# A minibinder against linear gramicidin synthase subunit D

## The starting interface

The starting design is a 66-residue minibinder with three strands and a helix, and it lays its second strand alongside a strand of its target, linear gramicidin synthase subunit D from Chromobacterium violaceum. Nothing here is measured at the bench: all structures and binding outcomes are computed.

Target sequence, possibly a single domain of the protein: MQEGILFHHLLGGEGDAYLLYDLLAFDSRERLNGFLASLQQVVDRHDILRTGVLWQDLPEPVQVVWRQAPVQVETVALDPADGPLAQQLEARYHPRRHRIDVRQAPLLRGFVAAEEGTGRQYLQLLFHHLAIDHTTLGFLLDEIRLLQQGQGAELPPPLPFRQFVAQARLA

Starting binder sequence: RFYLTAVVDDETGPALVRKLGPEKIKTPKEARRAIRAFRKHVKKLLKNLGLKYKVRIELDFDPSAQ

Folding the sequences together gives this model.
Amino acid sequence: MQEGILFHHLLGGEGDAYLLYDLLAFDSRERLNGFLASLQQVVDRHDILRTGVLWQDLPEPVQVVWRQAPVQVETVALDPADGPLAQQLEARYHPRRHRIDVRQAPLLRGFVAAEEGTGRQYLQLLFHHLAIDHTTLGFLLDEIRLLQQGQGAELPPPLPFRQFVAQARLA
Amino acid sequence: RFYLTAVVDDETGPALVRKLGPEKIKTPKEARRAIRAFRKHVKKLLKNLGLKYKVRIELDFDPSAQ
Repeated sequence: MQEGILFHHLLGGEGDAYLLYDLLAFDSRERLNGFLASLQQVVDRHDILRTGVLWQDLPEPVQVVWRQAPVQVETVALDPADGPLAQQLEARYHPRRHRIDVRQAPLLRGFVAAEEGTGRQYLQLLFHHLAIDHTTLGFLLDEIRLLQQGQGAELPPPLPFRQFVAQARLA
Repeated sequence: RFYLTAVVDDETGPALVRKLGPEKIKTPKEARRAIRAFRKHVKKLLKNLGLKYKVRIELDFDPSAQ
């Protein structure tokens, strides 16, 4: 199925049917930064999350698991006069009209807007179905929650990339 | 389903390179040919990225993929 998702992405167009998002709100910059730090820790724990896809100048497309994959987060300047910031952020970075570079691991992108006067922060968190579906996102958020509560030691070991593997070794 | 995976022998950069999609392999001869071809492909990819790492090719079986 990953091949079909990649093929759809390469066809191009205005949006990406396999790009998903979650719009999050934080009551301070400190809380947002804590979330992002925990998110990076979870990405660092799991090989599948550090995955990007390469195809250019290759006979066939490959997925590459990187040992280090910083989550890309961009601060966005939005004019409050143009409407509520959360709605502006969601619309600007909506999968209907926005695409990400799936070559750059992890397949997560954050866009942040700060609300003046309240200290509130909004995060449009994009993730690509090539590596991250809704079940994976739920798992990520659960691990982030444990880390934020100081319960990182209670995280289970990461599951192997594959549980049943028949391996052929070249001598 | 069978998948071709290269394990990259280094502590930085890529850890694994996996061919997207499963292989249709029915015989040991087909497996050996696929492994040899993929190793050549991965070495070329790493060289194009400016990397000179040793790789070990694994043919992974995923029984959950029916």

Binder Ala15 and Leu16 form backbone hydrogen bonds with target Val65, as binder Arg18 does with target Gln63. At one end of this pairing, binder Val8, Asp10 and Gly13 bond to target Arg67. At the other, binder Lys19 makes a salt bridge with target Glu60, and binder Leu20 rests against target Gln2, Glu3, Leu6 and Pro61. The binder's helix covers target Leu58 and Pro59, while its strand 3 reaches target Arg162 and Val165.

## The binder's strands and the loop beside target Arg67

Each round is compared with the reference, the best design so far. Round 1 combines G13V and V17Q, and predicted affinity decreases sharply. In the reference, binder Gly13 bonds to the backbone of target Arg67, and binder Val17 lies against target Val62 and Val64. The variant cannot be placed reliably. A branched residue may strain the loop, or a polar amide may suit the two target valines poorly.

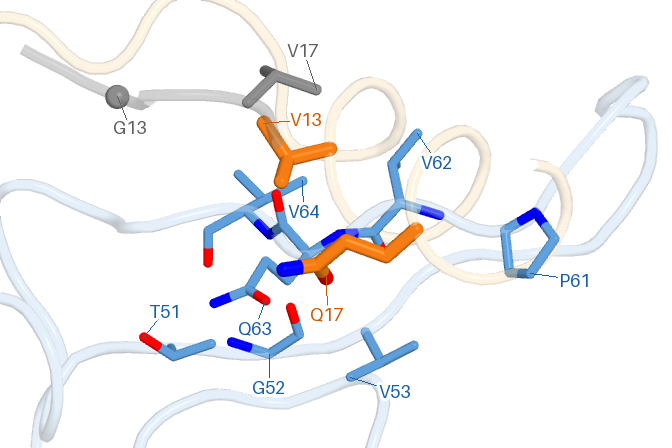
G13V and V17Q overlaid on the reference pose, with old side chains in gray, new ones in orange and target residues, including Val62, Gln63 and Val64, in blue. These views use one predicted model apiece and draw its polar contacts as dashes; the discussion ignores those that don't recur across predictions.

In round 2, G13W with F61D is computed to be highly unfavorable. No dependable pose emerges. Binder Phe61, in strand 3, only grazes target Phe164, Val165 and Ala166 beforehand, but aspartate puts a charge near that nonpolar patch. Both variants so far replace binder Gly13, hinting that the loop needs glycine's flexibility, though neither changes it alone.

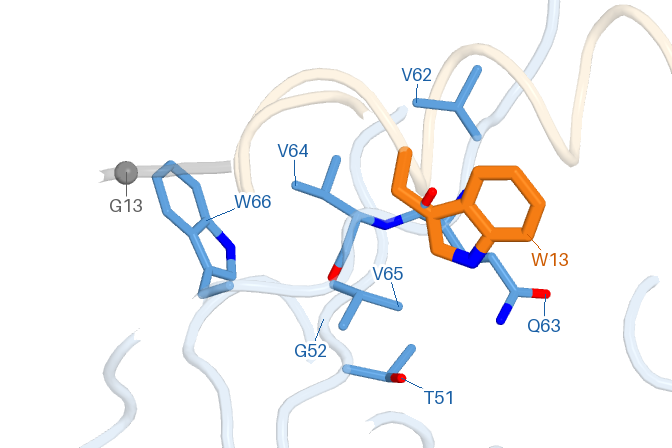
G13W overlaid on the reference pose, near target Val64, Val65 and Trp66.

Round 3 introduces E58D and D60E in strand 3, and computed binding stays about level. Binder Glu60 forms a salt bridge with target Arg162, replacing the aspartate's packing against target Arg162 and Val165. Binder position 58 gains a marginal contact with the same arginine. Rearranging these acids brings no clear benefit, and the reference stands.

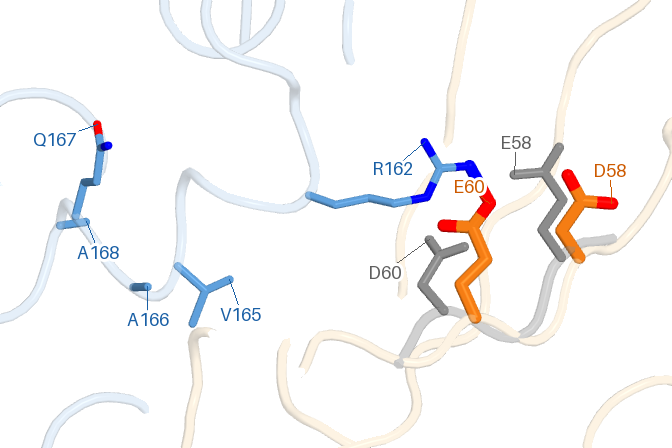
D60E and E58D beside target Arg162, Val165 and Ala166.

E11R, in round 4, leaves predicted affinity essentially unchanged. This binder loop position only brushes target Arg67 with either side chain, which may be why reversing its charge matters so little.

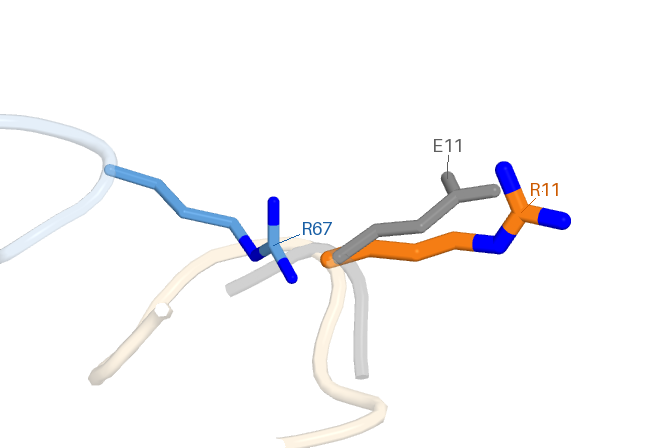
E11R next to target Arg67.

Round 5 pairs Y3R with I35V and is equivalent by the score. Neither binder Tyr3 in strand 1 nor binder Ile35 in the helix has a lasting target contact. The new arginine just reaches target Gln2, and the valine stays clear of the interface. Neither mutation is kept.

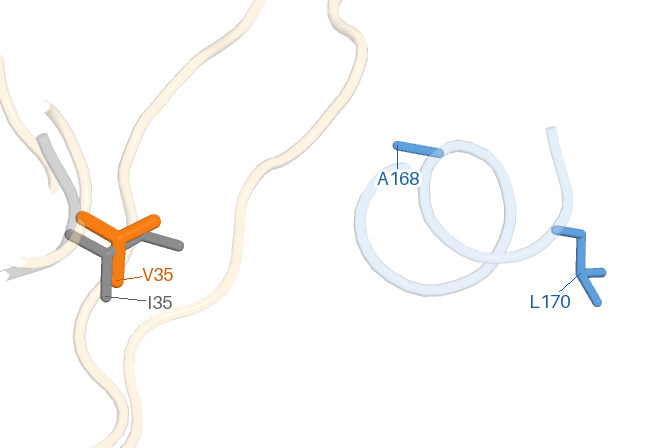
I35V with target Ala168 and Leu170.

With L16N and F38E in round 6, the modelled interaction gets much weaker. Binder Leu16 originally covers target Val65, and binder Phe38, in the helix, skims target Val62; the variant has no reliable placement. Both mutations make a hydrophobic position polar, plausibly costing interface packing, support for the binder's fold, or both.

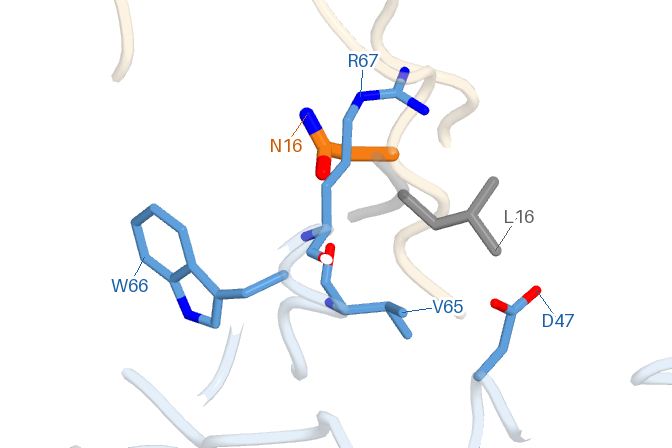
L16N overlaid on the reference pose, near target Asp47, Val65 and Trp66.

Round 7 tries Y3F and L16V, and computed binding goes down. Binder position 3 still has no persistent contact. Binder Val16 keeps the backbone bond and packing with target Val65 and also meets target Phe161 and Arg162, so lost contacts do not explain the decline. The shorter side chain may fill the space less well. The starting design remains the reference.

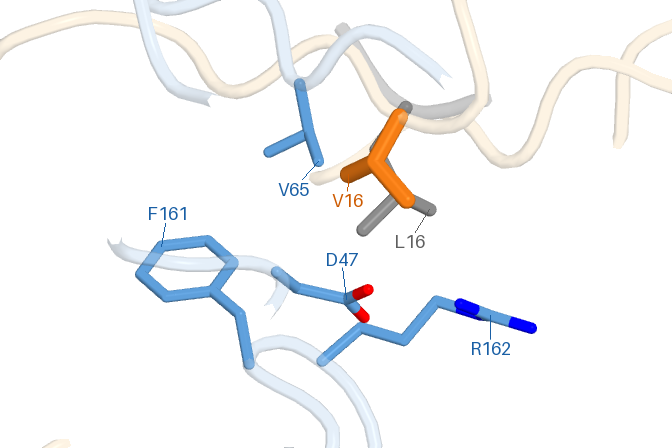
L16V among target Asp47, Val65, Phe161 and Arg162.

## The interface rim and the helix face

Round 8 makes the single mutation G21E, and predicted affinity increases. Binder position 21, in the loop after strand 2, trades a glancing contact with target Glu3 for one with target Gln2. The pose shifts, bringing binder Tyr3 against target Val165. Because the glutamate itself touches so little, the benefit may come indirectly through the shape of the loop. G21E is carried forward.

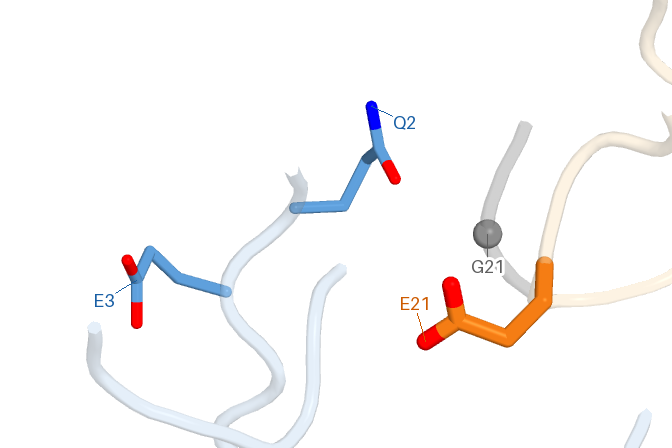
G21E beside target Gln2 and Glu3.

In round 9, R1M with D60H is computed to be roughly neutral. The binder's first residue has no stable contact in either form. Binder His60 still leans on target Arg162 but lacks the salt bridge that aspartate makes in the current reference. Hydrogen bonds appear from binder Arg18 to target Gln63 and from binder Lys44 to the backbone of target Asp57. Either these compensate or the bridge contributes little.

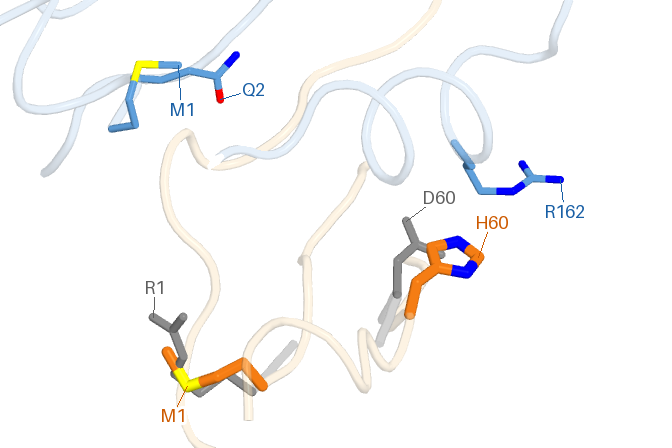
D60H and R1M with target Met1, Gln2 and Arg162.

Round 10 applies E21A and E23Q, and the modelled interaction is about as strong as before. Binder Ala21 settles against target Glu3, and binder Gln23 removes a negative charge close to target Glu60. Binder Leu16 gains packing with target Arg162, while binder Tyr3 and Asp60 lose theirs with target Val165 and Arg162, respectively. This suggests that the gain in round 8 does not strictly require the charge at position 21 or the tyrosine contact. The reference is unchanged.

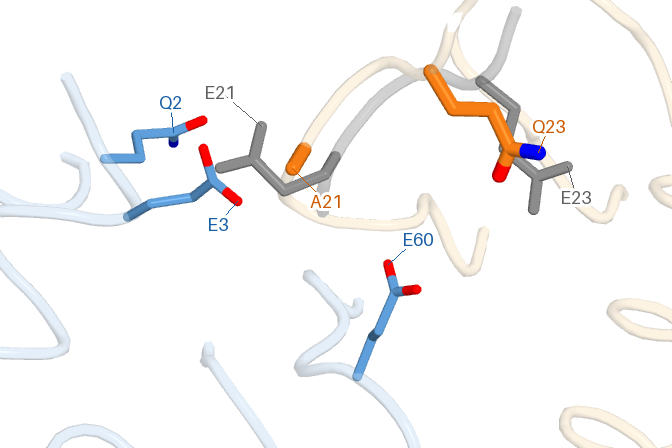
E21A and E23Q near target Gln2, Glu3 and Glu60.

P22R and H41T come together in round 11, and computed binding goes up. In the helix, binder His41 lies against target Leu58, Pro59 and Glu60; threonine keeps the latter two and adds a hydrogen bond to that glutamate. Binder Arg22 lightly touches target Glu3, where proline has no regular contact. Binder Lys44 gains packing with target Leu58, while binder Tyr3 and Val17 lose theirs with target Val165 and Val64. A small hydroxyl donor beside a carboxylate is a plausible source of the gain, but the two mutations are not separated. Both enter the reference.

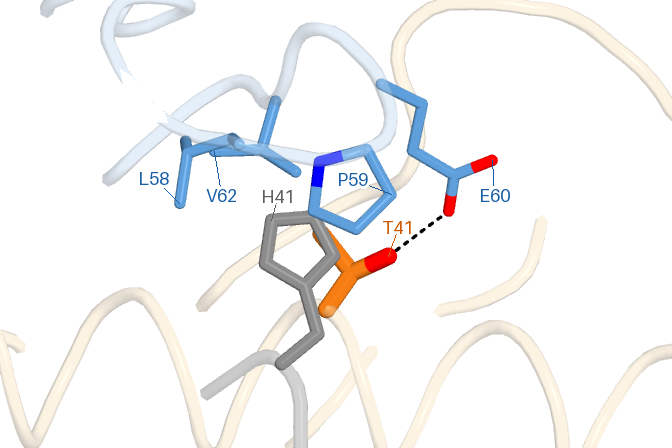
H41T against target Leu58, Pro59, Glu60 and Val62.

## The paired strand and its flanks

Round 12, with D10W and E21K, is far inferior by the score. In the reference, binder Asp10 has a backbone hydrogen bond with target Arg67, while binder Glu21 now lacks a consistent contact. The variant's position is uncertain. A bulky ring may distort the loop at position 10, although the charge reversal at 21 could also contribute.

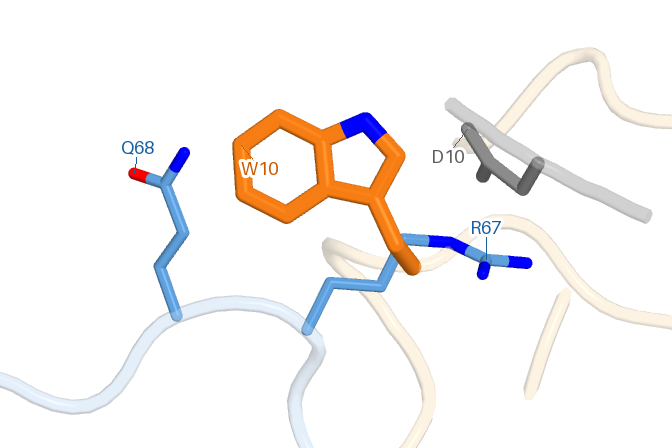
D10W overlaid on the reference pose, near target Arg67 and Gln68.

Round 13 combines F38R and F61I, and predicted affinity decreases steeply. Binder Phe38 makes only faint contact with target Glu60 and Val62, as binder Phe61 does with target Ala168, yet the variant has no trustworthy pose. Such light contacts hardly explain the loss, so one or both rings may instead support the binder's fold.

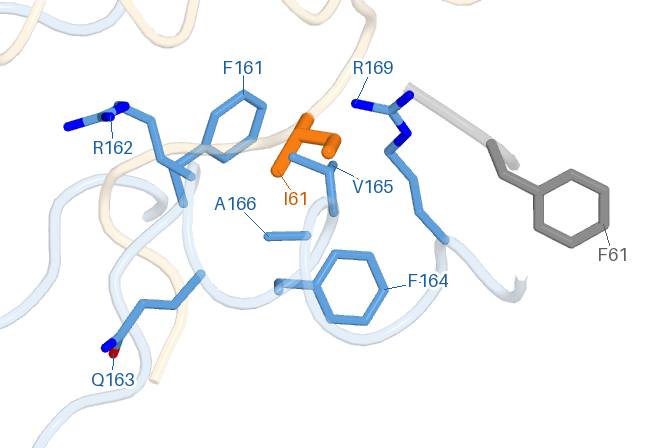
F61I overlaid on the reference pose, near target Phe164, Val165 and Ala166.

In round 14, Y3Q with F38L is computed to be strongly unfavorable. Binder Tyr3 has no sustained target contact in the reference and binder Phe38 only marginal ones, but the complex can no longer be modelled with confidence. Glutamate, arginine and now hydrophobic leucine at position 38 all accompany large losses. This points to a need for the ring's size or shape, though each comes with a second mutation.

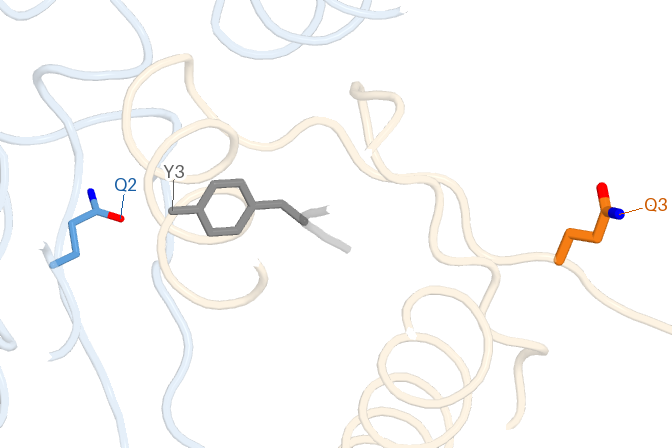
Y3Q overlaid on the reference pose, near target Gln2.

K19L stands alone in round 15, and the modelled interaction gets far weaker. Binder Lys19, in strand 2, both lies along target Glu60 and forms a salt bridge with it. Leucine offers a nonpolar surface without the charge, and no convincing pose remains. The loss belongs to this one mutation, and the missing charge pair is its likeliest cause.

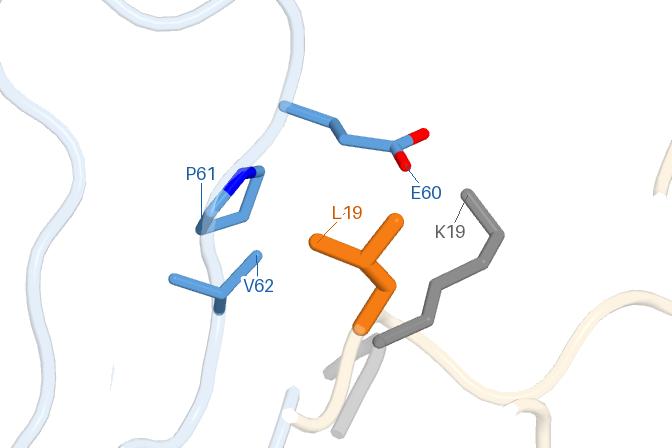
K19L overlaid on the reference pose, near target Glu60, Pro61 and Val62.

Round 16 brings Y3F and L16W, and the variant is superior by the score. Binder Leu16 contacts target Val65, Phe161 and Arg162. Tryptophan retains the first two and the backbone pairing, extends over target Asp47 and Gln63, and hydrogen-bonds to the aspartate. Binder Leu20 also gains packing with target Gln2 and Glu3, while binder Arg18 loses its packing with target Phe161.

An indole suits this mixed surface, offering a broad nonpolar face and an NH donor. Binder Phe3 has no steady contact and also appears in the unfavorable round 7, so the tryptophan is the likelier contributor, although it is not tested alone. Both mutations are carried forward.

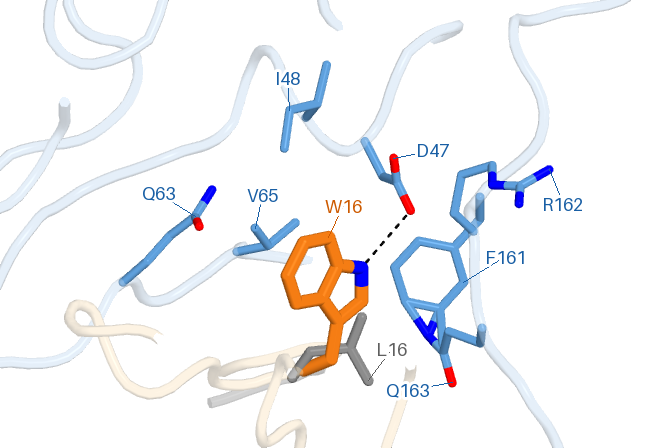
L16W among target Asp47, Gln63, Val65 and Phe161.

## Behind the contact surface

Round 17 makes L59V, with no appreciable change in predicted affinity. This strand 3 position of the binder does not engage the target before or after, and it appears to accept a smaller hydrophobic residue. The reference keeps leucine.

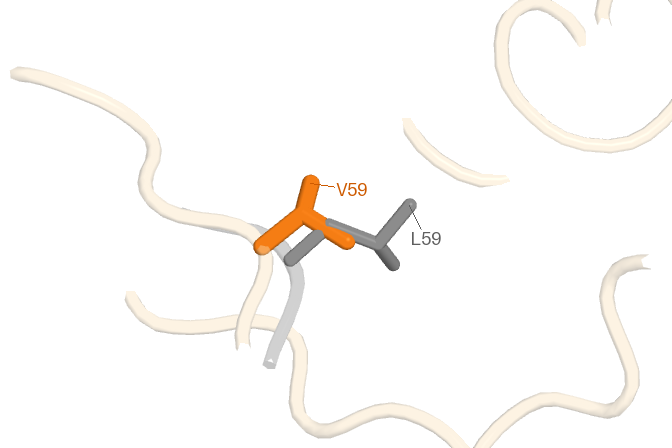
L59V, with no target residue close enough to be drawn.

K40R, in round 18, leaves computed binding about the same. Neither side chain at this binder helix position holds a target contact, and the positive charge is conserved. Binder Arg56 comes close to the like-charged target Arg162 without an evident penalty. The mutation is not retained.

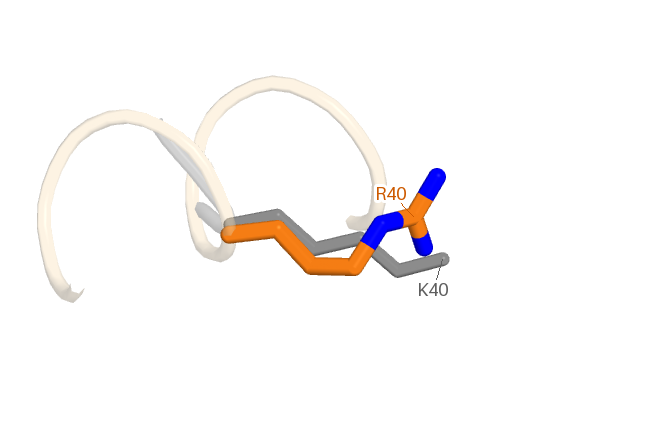
K40R, with no target residue near enough to show.

In round 19, I57N makes the modelled interaction much weaker. Binder position 57, in strand 3, has no lasting target contact in either form. Nevertheless the pose moves, and binder Trp16 loses its hydrogen bond to target Asp47 and its packing with target Asp47 and Gln63. A polar residue here may disturb the binder's core and thereby displace the binding strand. The reference keeps isoleucine.

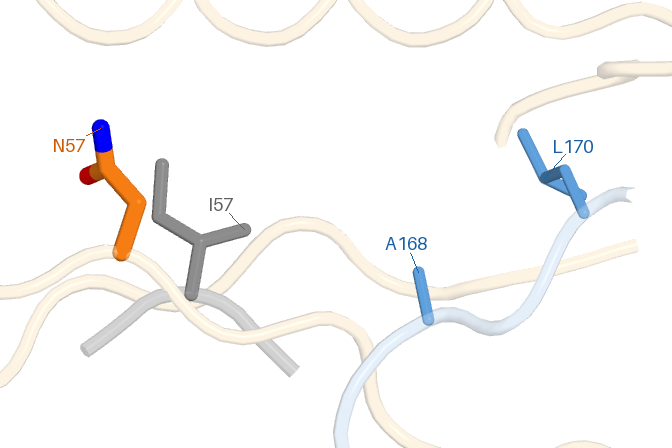
I57N with target Ala168 and Leu170.

## The interface as a whole

The best design is the one from round 16, carrying Y3F, L16W, G21E, P22R and H41T. Its predicted affinity is far higher than that of the starting design, and its interface is modelled with confidence.

Final binder sequence: RFFLTAVVDDETGPAWVRKLEREKIKTPKEARRAIRAFRKTVKKLLKNLGLKYKVRIELDFDPSAQ

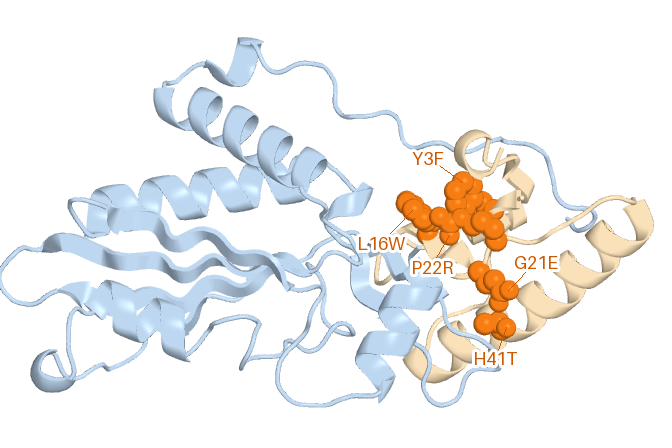
The whole final complex, with the target in pale blue, the binder in pale orange and side chains that differ from the start as orange spheres.

The predictions favor a binder that pairs its backbone with target Pro61, Gln63 and Val65 and matches its side chains to the surface on either side. Binder position 16 does best with a large aromatic donor that covers target Val65 and Phe161 and reaches target Asp47. Position 19 calls for a positive charge facing target Glu60. Nonpolar binder Pro14, Val17 and Leu20 complete the strip, from target Trp66 through Val64 and Val62 to Leu6.

On the helix, the favored design has a small hydrogen-bond donor, binder Thr41, beside target Glu60. Binder Lys44 forms a salt bridge with target Asp57, and binder Leu45 and Leu49 cover target Leu58 and Trp66, although these three binder positions are never varied. Changes of charge at binder positions 11, 23 and 60 make little computed difference in the combinations tried.

The predictions argue most directly against trading binder Lys19 for a nonpolar residue or binder Ile57 for a polar one. With less certainty, because the mutations come in pairs, they also disfavor smaller or polar aliphatic residues at binder position 16, a polar residue at 17, bulk at 10 and 13, and loss of the rings at 38 and 61. Several of these positions scarcely meet the target, which suggests that predicted binding also depends on the residues that hold the binding strand in place.